# Tuning a minibinder against a barstar domain protein

Our target is a barstar (barnase inhibitor) domain-containing protein from Carnobacteriaceae.

Here is its sequence: MKNKIYYVTSKQWEFVYNNMNKDNLMYFEIDGKEIQTVHAFIDAMIETFRLPDEHRYRFTEPERINGTNWPAFRDRMTDLLWFDDWTAPICFVIKNFSQFIVETKSDREHANDSEYIRDKEYIMWNFEEVILPFWEEEIEQIVVGGEKRVFNVYCVD

And here is the minibinder we start from: LSKRTKRRIKELSEYFDKLTDEAQEKVTKEVEKDAAGTEDIEKILDIVELFIAVQLISGDVKN

Every structure and effect on binding we discuss is a computed prediction, presumably a sensible guess, and none has been measured.

## 1. A53H

We begin in the binder's third helix with A53H, a mutant that underperforms the starting design in silico.

Binder Ala53 rests against target Met1. Histidine keeps that contact and reaches target Tyr6 and Tyr154, hydrogen bonding to both. But the surroundings shift: although binder Val54 and Ile57 gain contacts, binder Leu50 loses target Tyr154, and binder Asp34 stops packing against target Gln12. Making room for the ring may cost more than its bonds return. The starting design remains our parent sequence, the best so far, on which the next mutant is built.

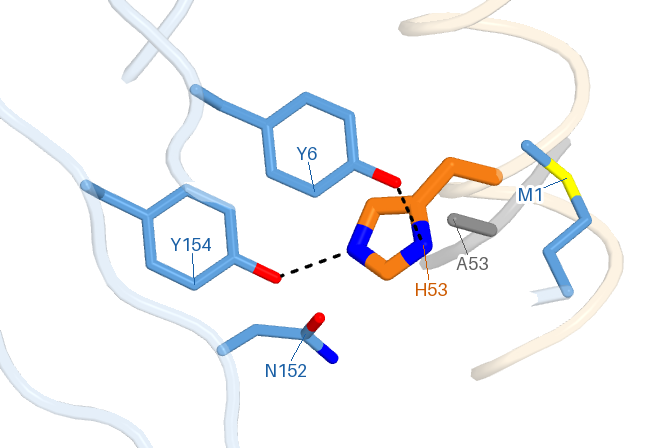
A53H is shown with target Met1, Tyr6, Asn152 and Tyr154, with the old side chain gray, the new one orange and target residues blue. Here and below, any dashes link polar atoms that lie close in one sampled model; the text counts only contacts that most of the models share.

## 2. E30V + D34P + A53G

With E30V + D34P + A53G, predicted binding is far weaker.

In the parent sequence, Glu30 and Asp34 of helix 2 meet target Phe15 and Gln12, respectively, and Ala53 meets target Met1. The mutant cannot be placed reliably on the target, so we have no new contacts to read. Proline and glycine both tend to destabilize helices, which may contribute, but we cannot single out one change.

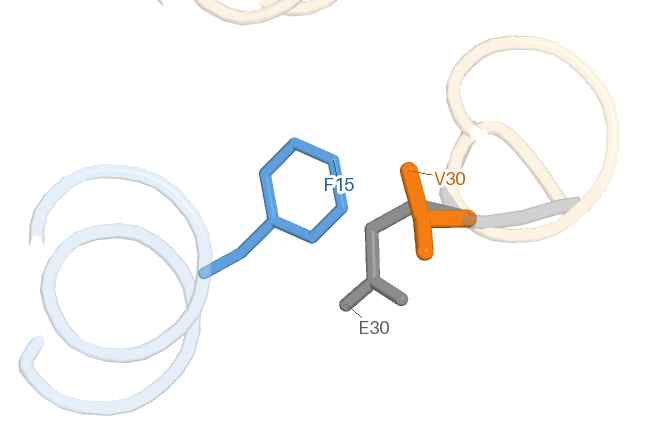
E30V is overlaid on the parent sequence's pose, beside target Phe15.

## 3. E30K

Now we take a single change in helix 2, E30K. In the model it scores far below the parent sequence.

Lysine lies against target Phe15 as the glutamate does, while binder Asp34 loses its packing against target Gln12. We have reversed a charge, so this spot may dislike a positive side chain, though the contacts alone hardly explain so large a drop.

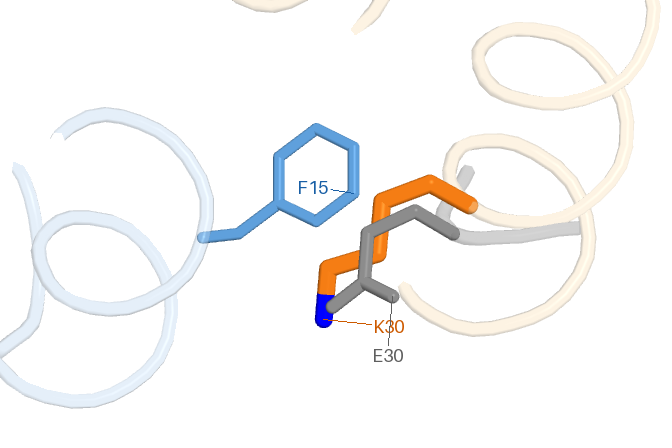
E30K appears next to target Phe15.

## 4. R8E + E30P + L50Q

R8E + E30P + L50Q alters each helix, and the mutant is expected to be a much weaker binder.

Look at what is replaced. Binder Leu50 nestles among target Tyr6, Val8, Gln12, Val16 and Tyr154, a largely hydrophobic patch that should suit a polar glutamine poorly. Proline at binder position 30 may distort the helix facing target Phe15. R8E could in principle ease repulsion from target Lys4, but no trustworthy complex emerges, and we cannot separate these effects.

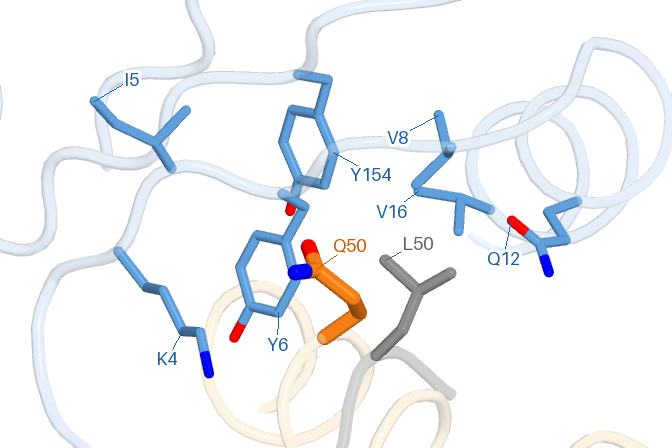
L50Q is superimposed on the parent sequence's pose, among target residues including Tyr6, Val8, Gln12, Val16 and Tyr154.

## 5. E30D

Next comes E30D, which underperforms by a wide margin in silico.

Aspartate keeps the negative charge and still touches target Phe15, but it is one methylene shorter. Over in helix 3, binder Leu50 loses target Tyr154, binder Val54 loses target Met20, and binder Gln55 gives up its hydrogen bond to target Asn19. So charge is not enough at position 30. Side-chain length may influence how the whole binder sits.

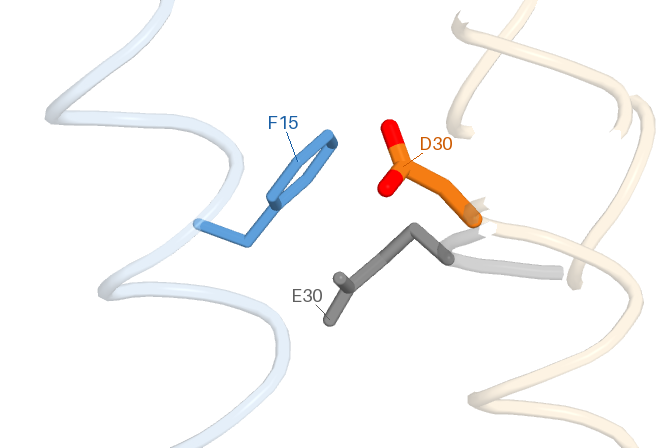
E30D is drawn with target Phe15.

## 6. S58D

Near the end of helix 3 we have S58D, and predicted binding is much weaker than for the parent sequence.

Binder Ser58 hydrogen bonds to the backbone of target Asn19 and Asn21. Aspartate keeps the Asn21 bond and touches target Met20, but the Asn19 bond disappears, as does the one from binder Gln55. A hydroxyl can both donate and accept hydrogen bonds, whereas a carboxylate only accepts, which may be why serine fits this stretch of backbone better.

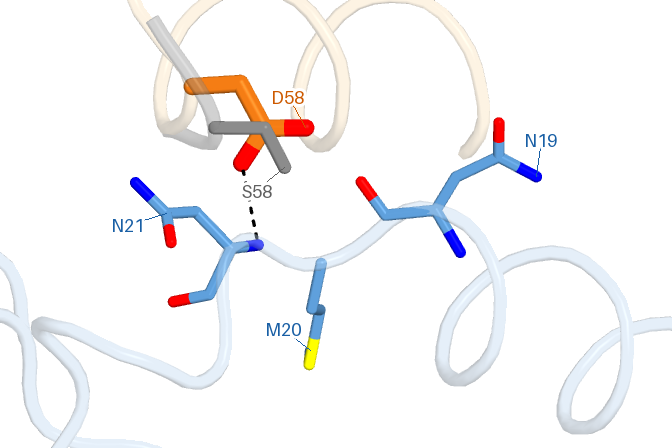
S58D is seen alongside target Asn19, Met20 and Asn21.

## 7. Y15F + E49D + L56F

The combination Y15F + E49D + L56F scores below the parent sequence in the prediction.

The new phenylalanines, in helices 1 and 3, both retain contact with target Met1. Binder Asp49 preserves the salt bridge to target Lys4, but loses the packing that the longer glutamate makes against target Met1 and Lys4. Shorter reach is a plausible cause, although any of the changes could contribute.

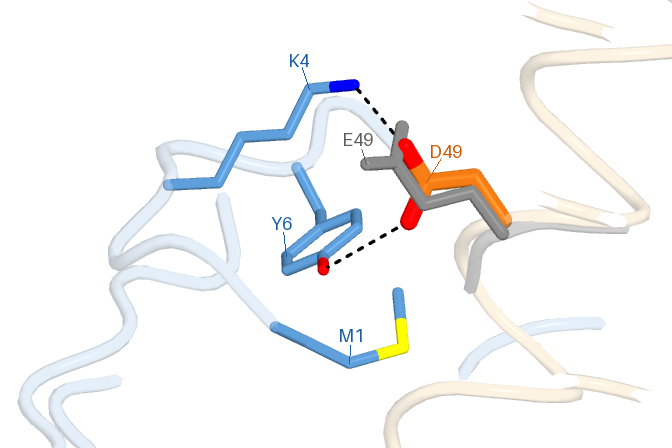
E49D is shown with target Met1, Lys4 and Tyr6.

## 8. L12M + K26V + I47Q

For L12M + K26V + I47Q, we expect a far weaker binder.

In the parent sequence, Lys26 of helix 2 hydrogen bonds to target Asn19, while binder Leu12 and Ile47 only graze target Met1 and Gln12, respectively. A valine side chain cannot make that bond, and the other changes might disturb the binder's own packing. The prediction settles on no convincing arrangement, so these remain guesses.

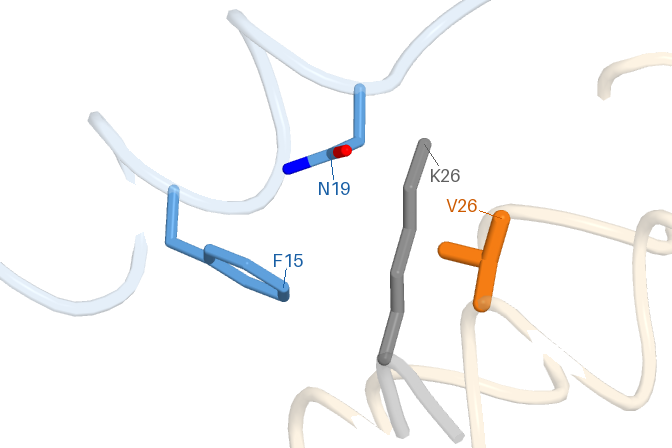
K26V appears with target Phe15 and Asn19.

## 9. E30M

We return to helix 2 with E30M. Its predicted binding is weaker.

Methionine still leans on target Phe15, yet binder Val54 parts from target Met20, and binder Gln55 loses its bond to target Asn19. Notice that the penalty is smaller than with lysine or aspartate. Perhaps this position prefers glutamate's length and charge together, and a neutral chain of similar reach is the milder departure.

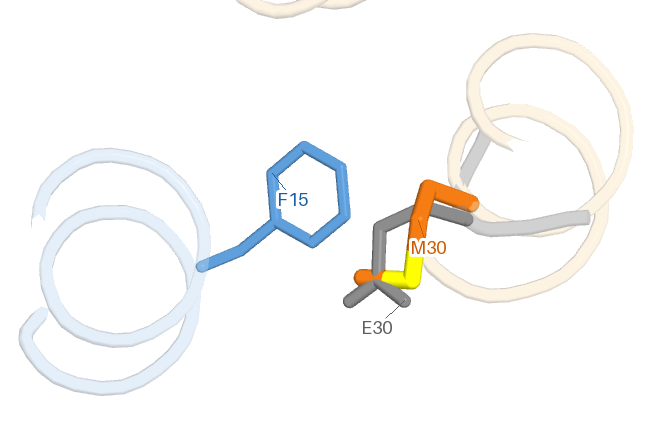
E30M is pictured beside target Phe15.

## 10. D34G

One turn along the helix, D34G heavily underperforms in silico.

Binder Asp34 both packs against target Gln12 and hydrogen bonds to it. Glycine, with no side chain, scarcely reaches it. Again, binder Val54 loses target Met20 and binder Gln55 loses its bond to target Asn19. The aspartate probably anchors this edge of the interface, and glycine's flexibility may add to the cost.

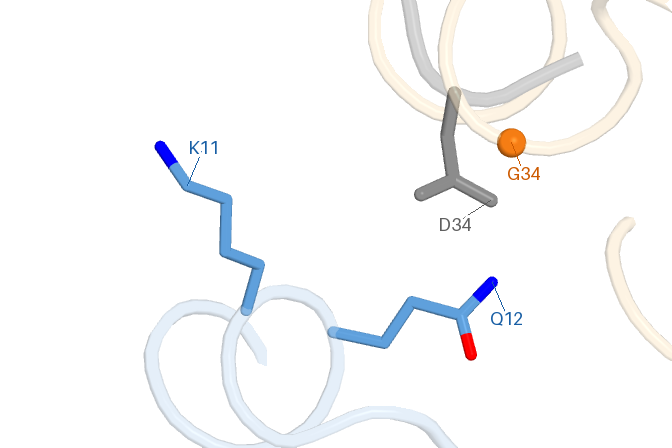
D34G is drawn with target Lys11 and Gln12.

## 11. E49N

Back in helix 3, the E49N mutant is expected to be a much weaker binder.

Glutamate's packing and salt bridge are gone, and the neutral asparagine merely brushes target Met1, Lys4 and Tyr6. Recall that the mutant containing E49D keeps the salt bridge and suffers less. It carries other changes too, but the comparison suggests that negative charge matters here, probably along with reach.

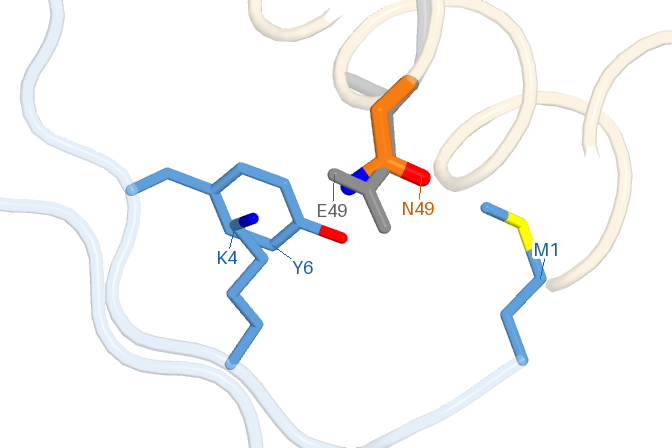
E49N is shown near target Met1, Lys4 and Tyr6.

## 12. V54I

Staying in helix 3, we come to V54I, which outperforms the parent sequence in silico.

Binder Val54 sits against target Val16, Asn19 and Met20, and isoleucine has exactly the same partners. The contacts therefore do not explain the gain by themselves. Isoleucine keeps valine's branched shape and adds one carbon, so it may fill this partly hydrophobic space more snugly. We carry V54I forward in our new parent sequence.

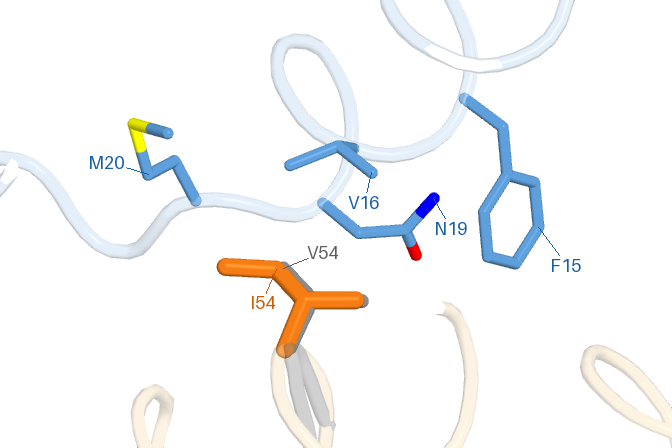
V54I appears among target Phe15, Val16, Asn19 and Met20.

## 13. L56V

On that background we add L56V, and predicted binding is essentially unchanged.

Either side chain at this helix 3 position touches target Met1, and in the mutant binder Ile52 joins in. The flexible methionine seems able to accommodate different hydrophobic shapes. With no clear gain, the parent sequence keeps Leu56.

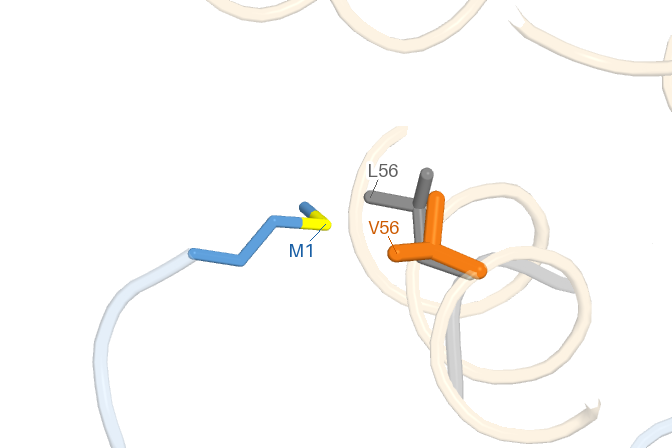
L56V is seen next to target Met1.

## 14. A53H

Here is A53H again, now alongside Ile54. The modelled complex scores far below the parent sequence.

As before, histidine keeps target Met1 and adds packing and hydrogen bonds with target Tyr6 and Tyr154, while binder Ile57 gains target Met20. Binder Leu50 again loses target Tyr154, and this time binder Phe51, as well as Asp34, stops packing against target Gln12. In both backgrounds, the bulkier residue appears to make its bonds at its neighbours' expense.

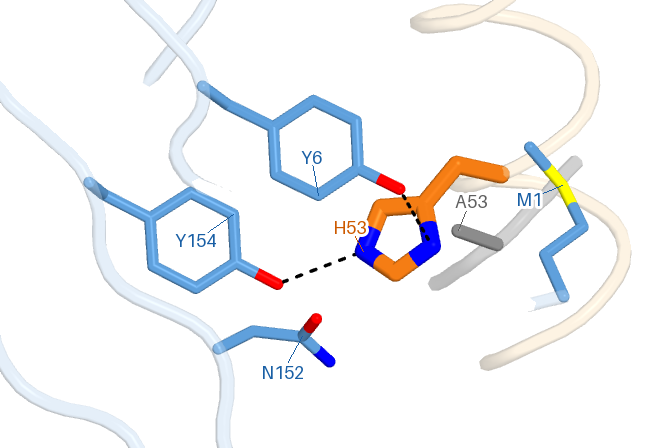
A53H is drawn with target Met1, Tyr6, Asn152 and Tyr154.

## 15. L12S + D46E + S58Y

Take L12S + D46E + S58Y together, and predicted binding becomes far weaker.

In the parent sequence, Leu12 and Asp46 make only glancing contact with target Met1 and Lys4, respectively. The mutant's placement is too uncertain to interpret. Tyrosine may be too large to reproduce serine's bonds to the backbone of target Asn19 and Asn21, and a polar residue at binder position 12 may loosen helix 1, but neither effect is isolated.

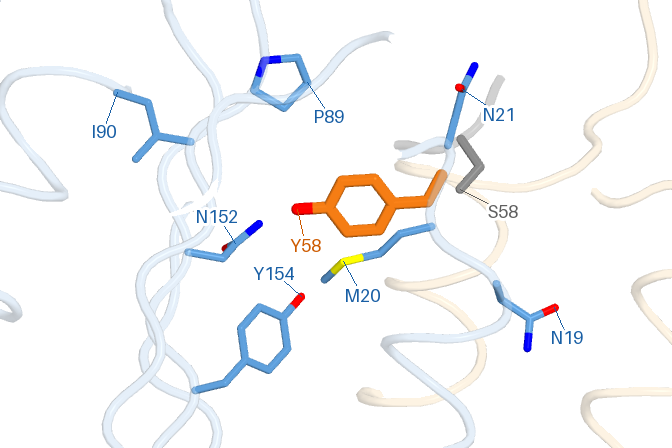
S58Y is shown with target residues including Asn19, Met20, Asn21 and Pro89.

## 16. D21P + E25K + Q55F

The mutant D21P + E25K + Q55F is expected to be a stronger binder than the parent sequence.

Binder positions 21 and 25, in helix 2, have no persistent contact with the target before or after. In helix 3, binder Phe55 trades glutamine's hydrogen bond to target Asn19 for packing against target Phe15 and Asn19. Binder Phe51 also gains target Val16, while binder Ile54 loses target Asn19. A broader hydrophobic surface is an appealing explanation, although the other changes could act through the binder's shape or charge. We carry all three forward.

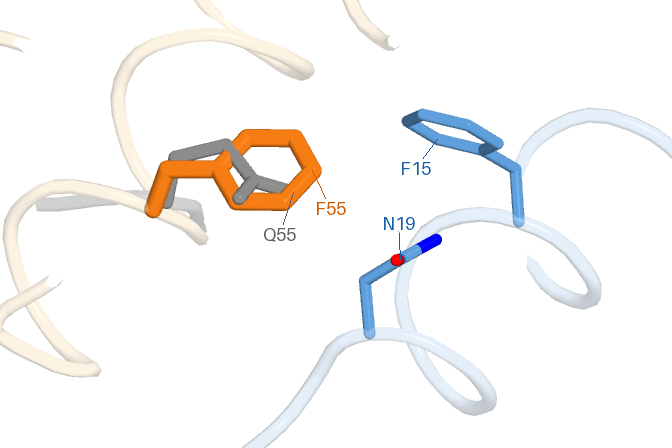
Q55F appears beside target Phe15 and Asn19.

## What this target wants from a binder

Our best design carries D21P + E25K + V54I + Q55F. It far outperforms the starting design in silico, and its interface is predicted with confidence.

Here is its sequence: LSKRTKRRIKELSEYFDKLTPEAQKKVTKEVEKDAAGTEDIEKILDIVELFIAIFLISGDVKN

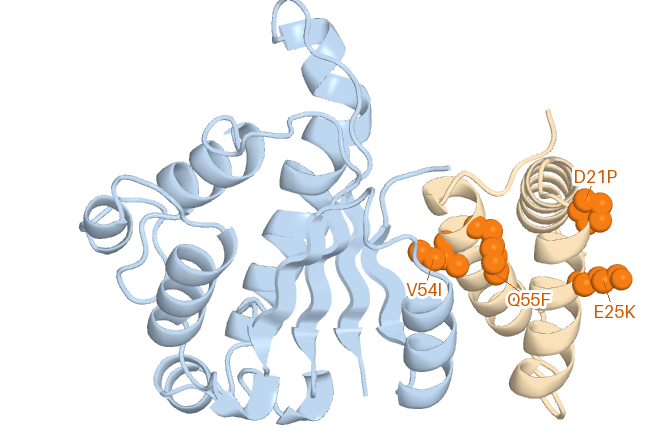
The whole final complex shows the target in pale blue and the binder in pale orange, with side chains that differ from the start as orange spheres.

The predictions favor a hydrophobic face on the binder's third helix. Binder Leu50 occupies the patch around target Tyr6, Val8 and Tyr154. Binder Phe51, Ile54 and Phe55 together cover the target from Gln12 to Met20, and binder Ile57 meets target Pro89 and Val150. Of the retained changes, only V54I shows its benefit alone.

Around that face, the predictions favor polar side chains of particular length and chemistry: binder Glu49 for target Lys4, binder Asp34 for target Gln12, binder Glu30 beside target Phe15, and binder Ser58 for the backbone of target Asn19 and Asn21. Binder Lys26 and Tyr15 add hydrogen bonds to target Asn19 and the target Met1 backbone, respectively. Binder position 56 accepts leucine or valine.

As for what to avoid in the binder, the predictions argue against replacing the small Ala53 with histidine, against swapping out Glu30, Asp34, Glu49 or Ser58, and, less directly, against proline where helix 2 faces the target. An added hydrogen bond seems a poor bargain here when it disturbs the packing around it.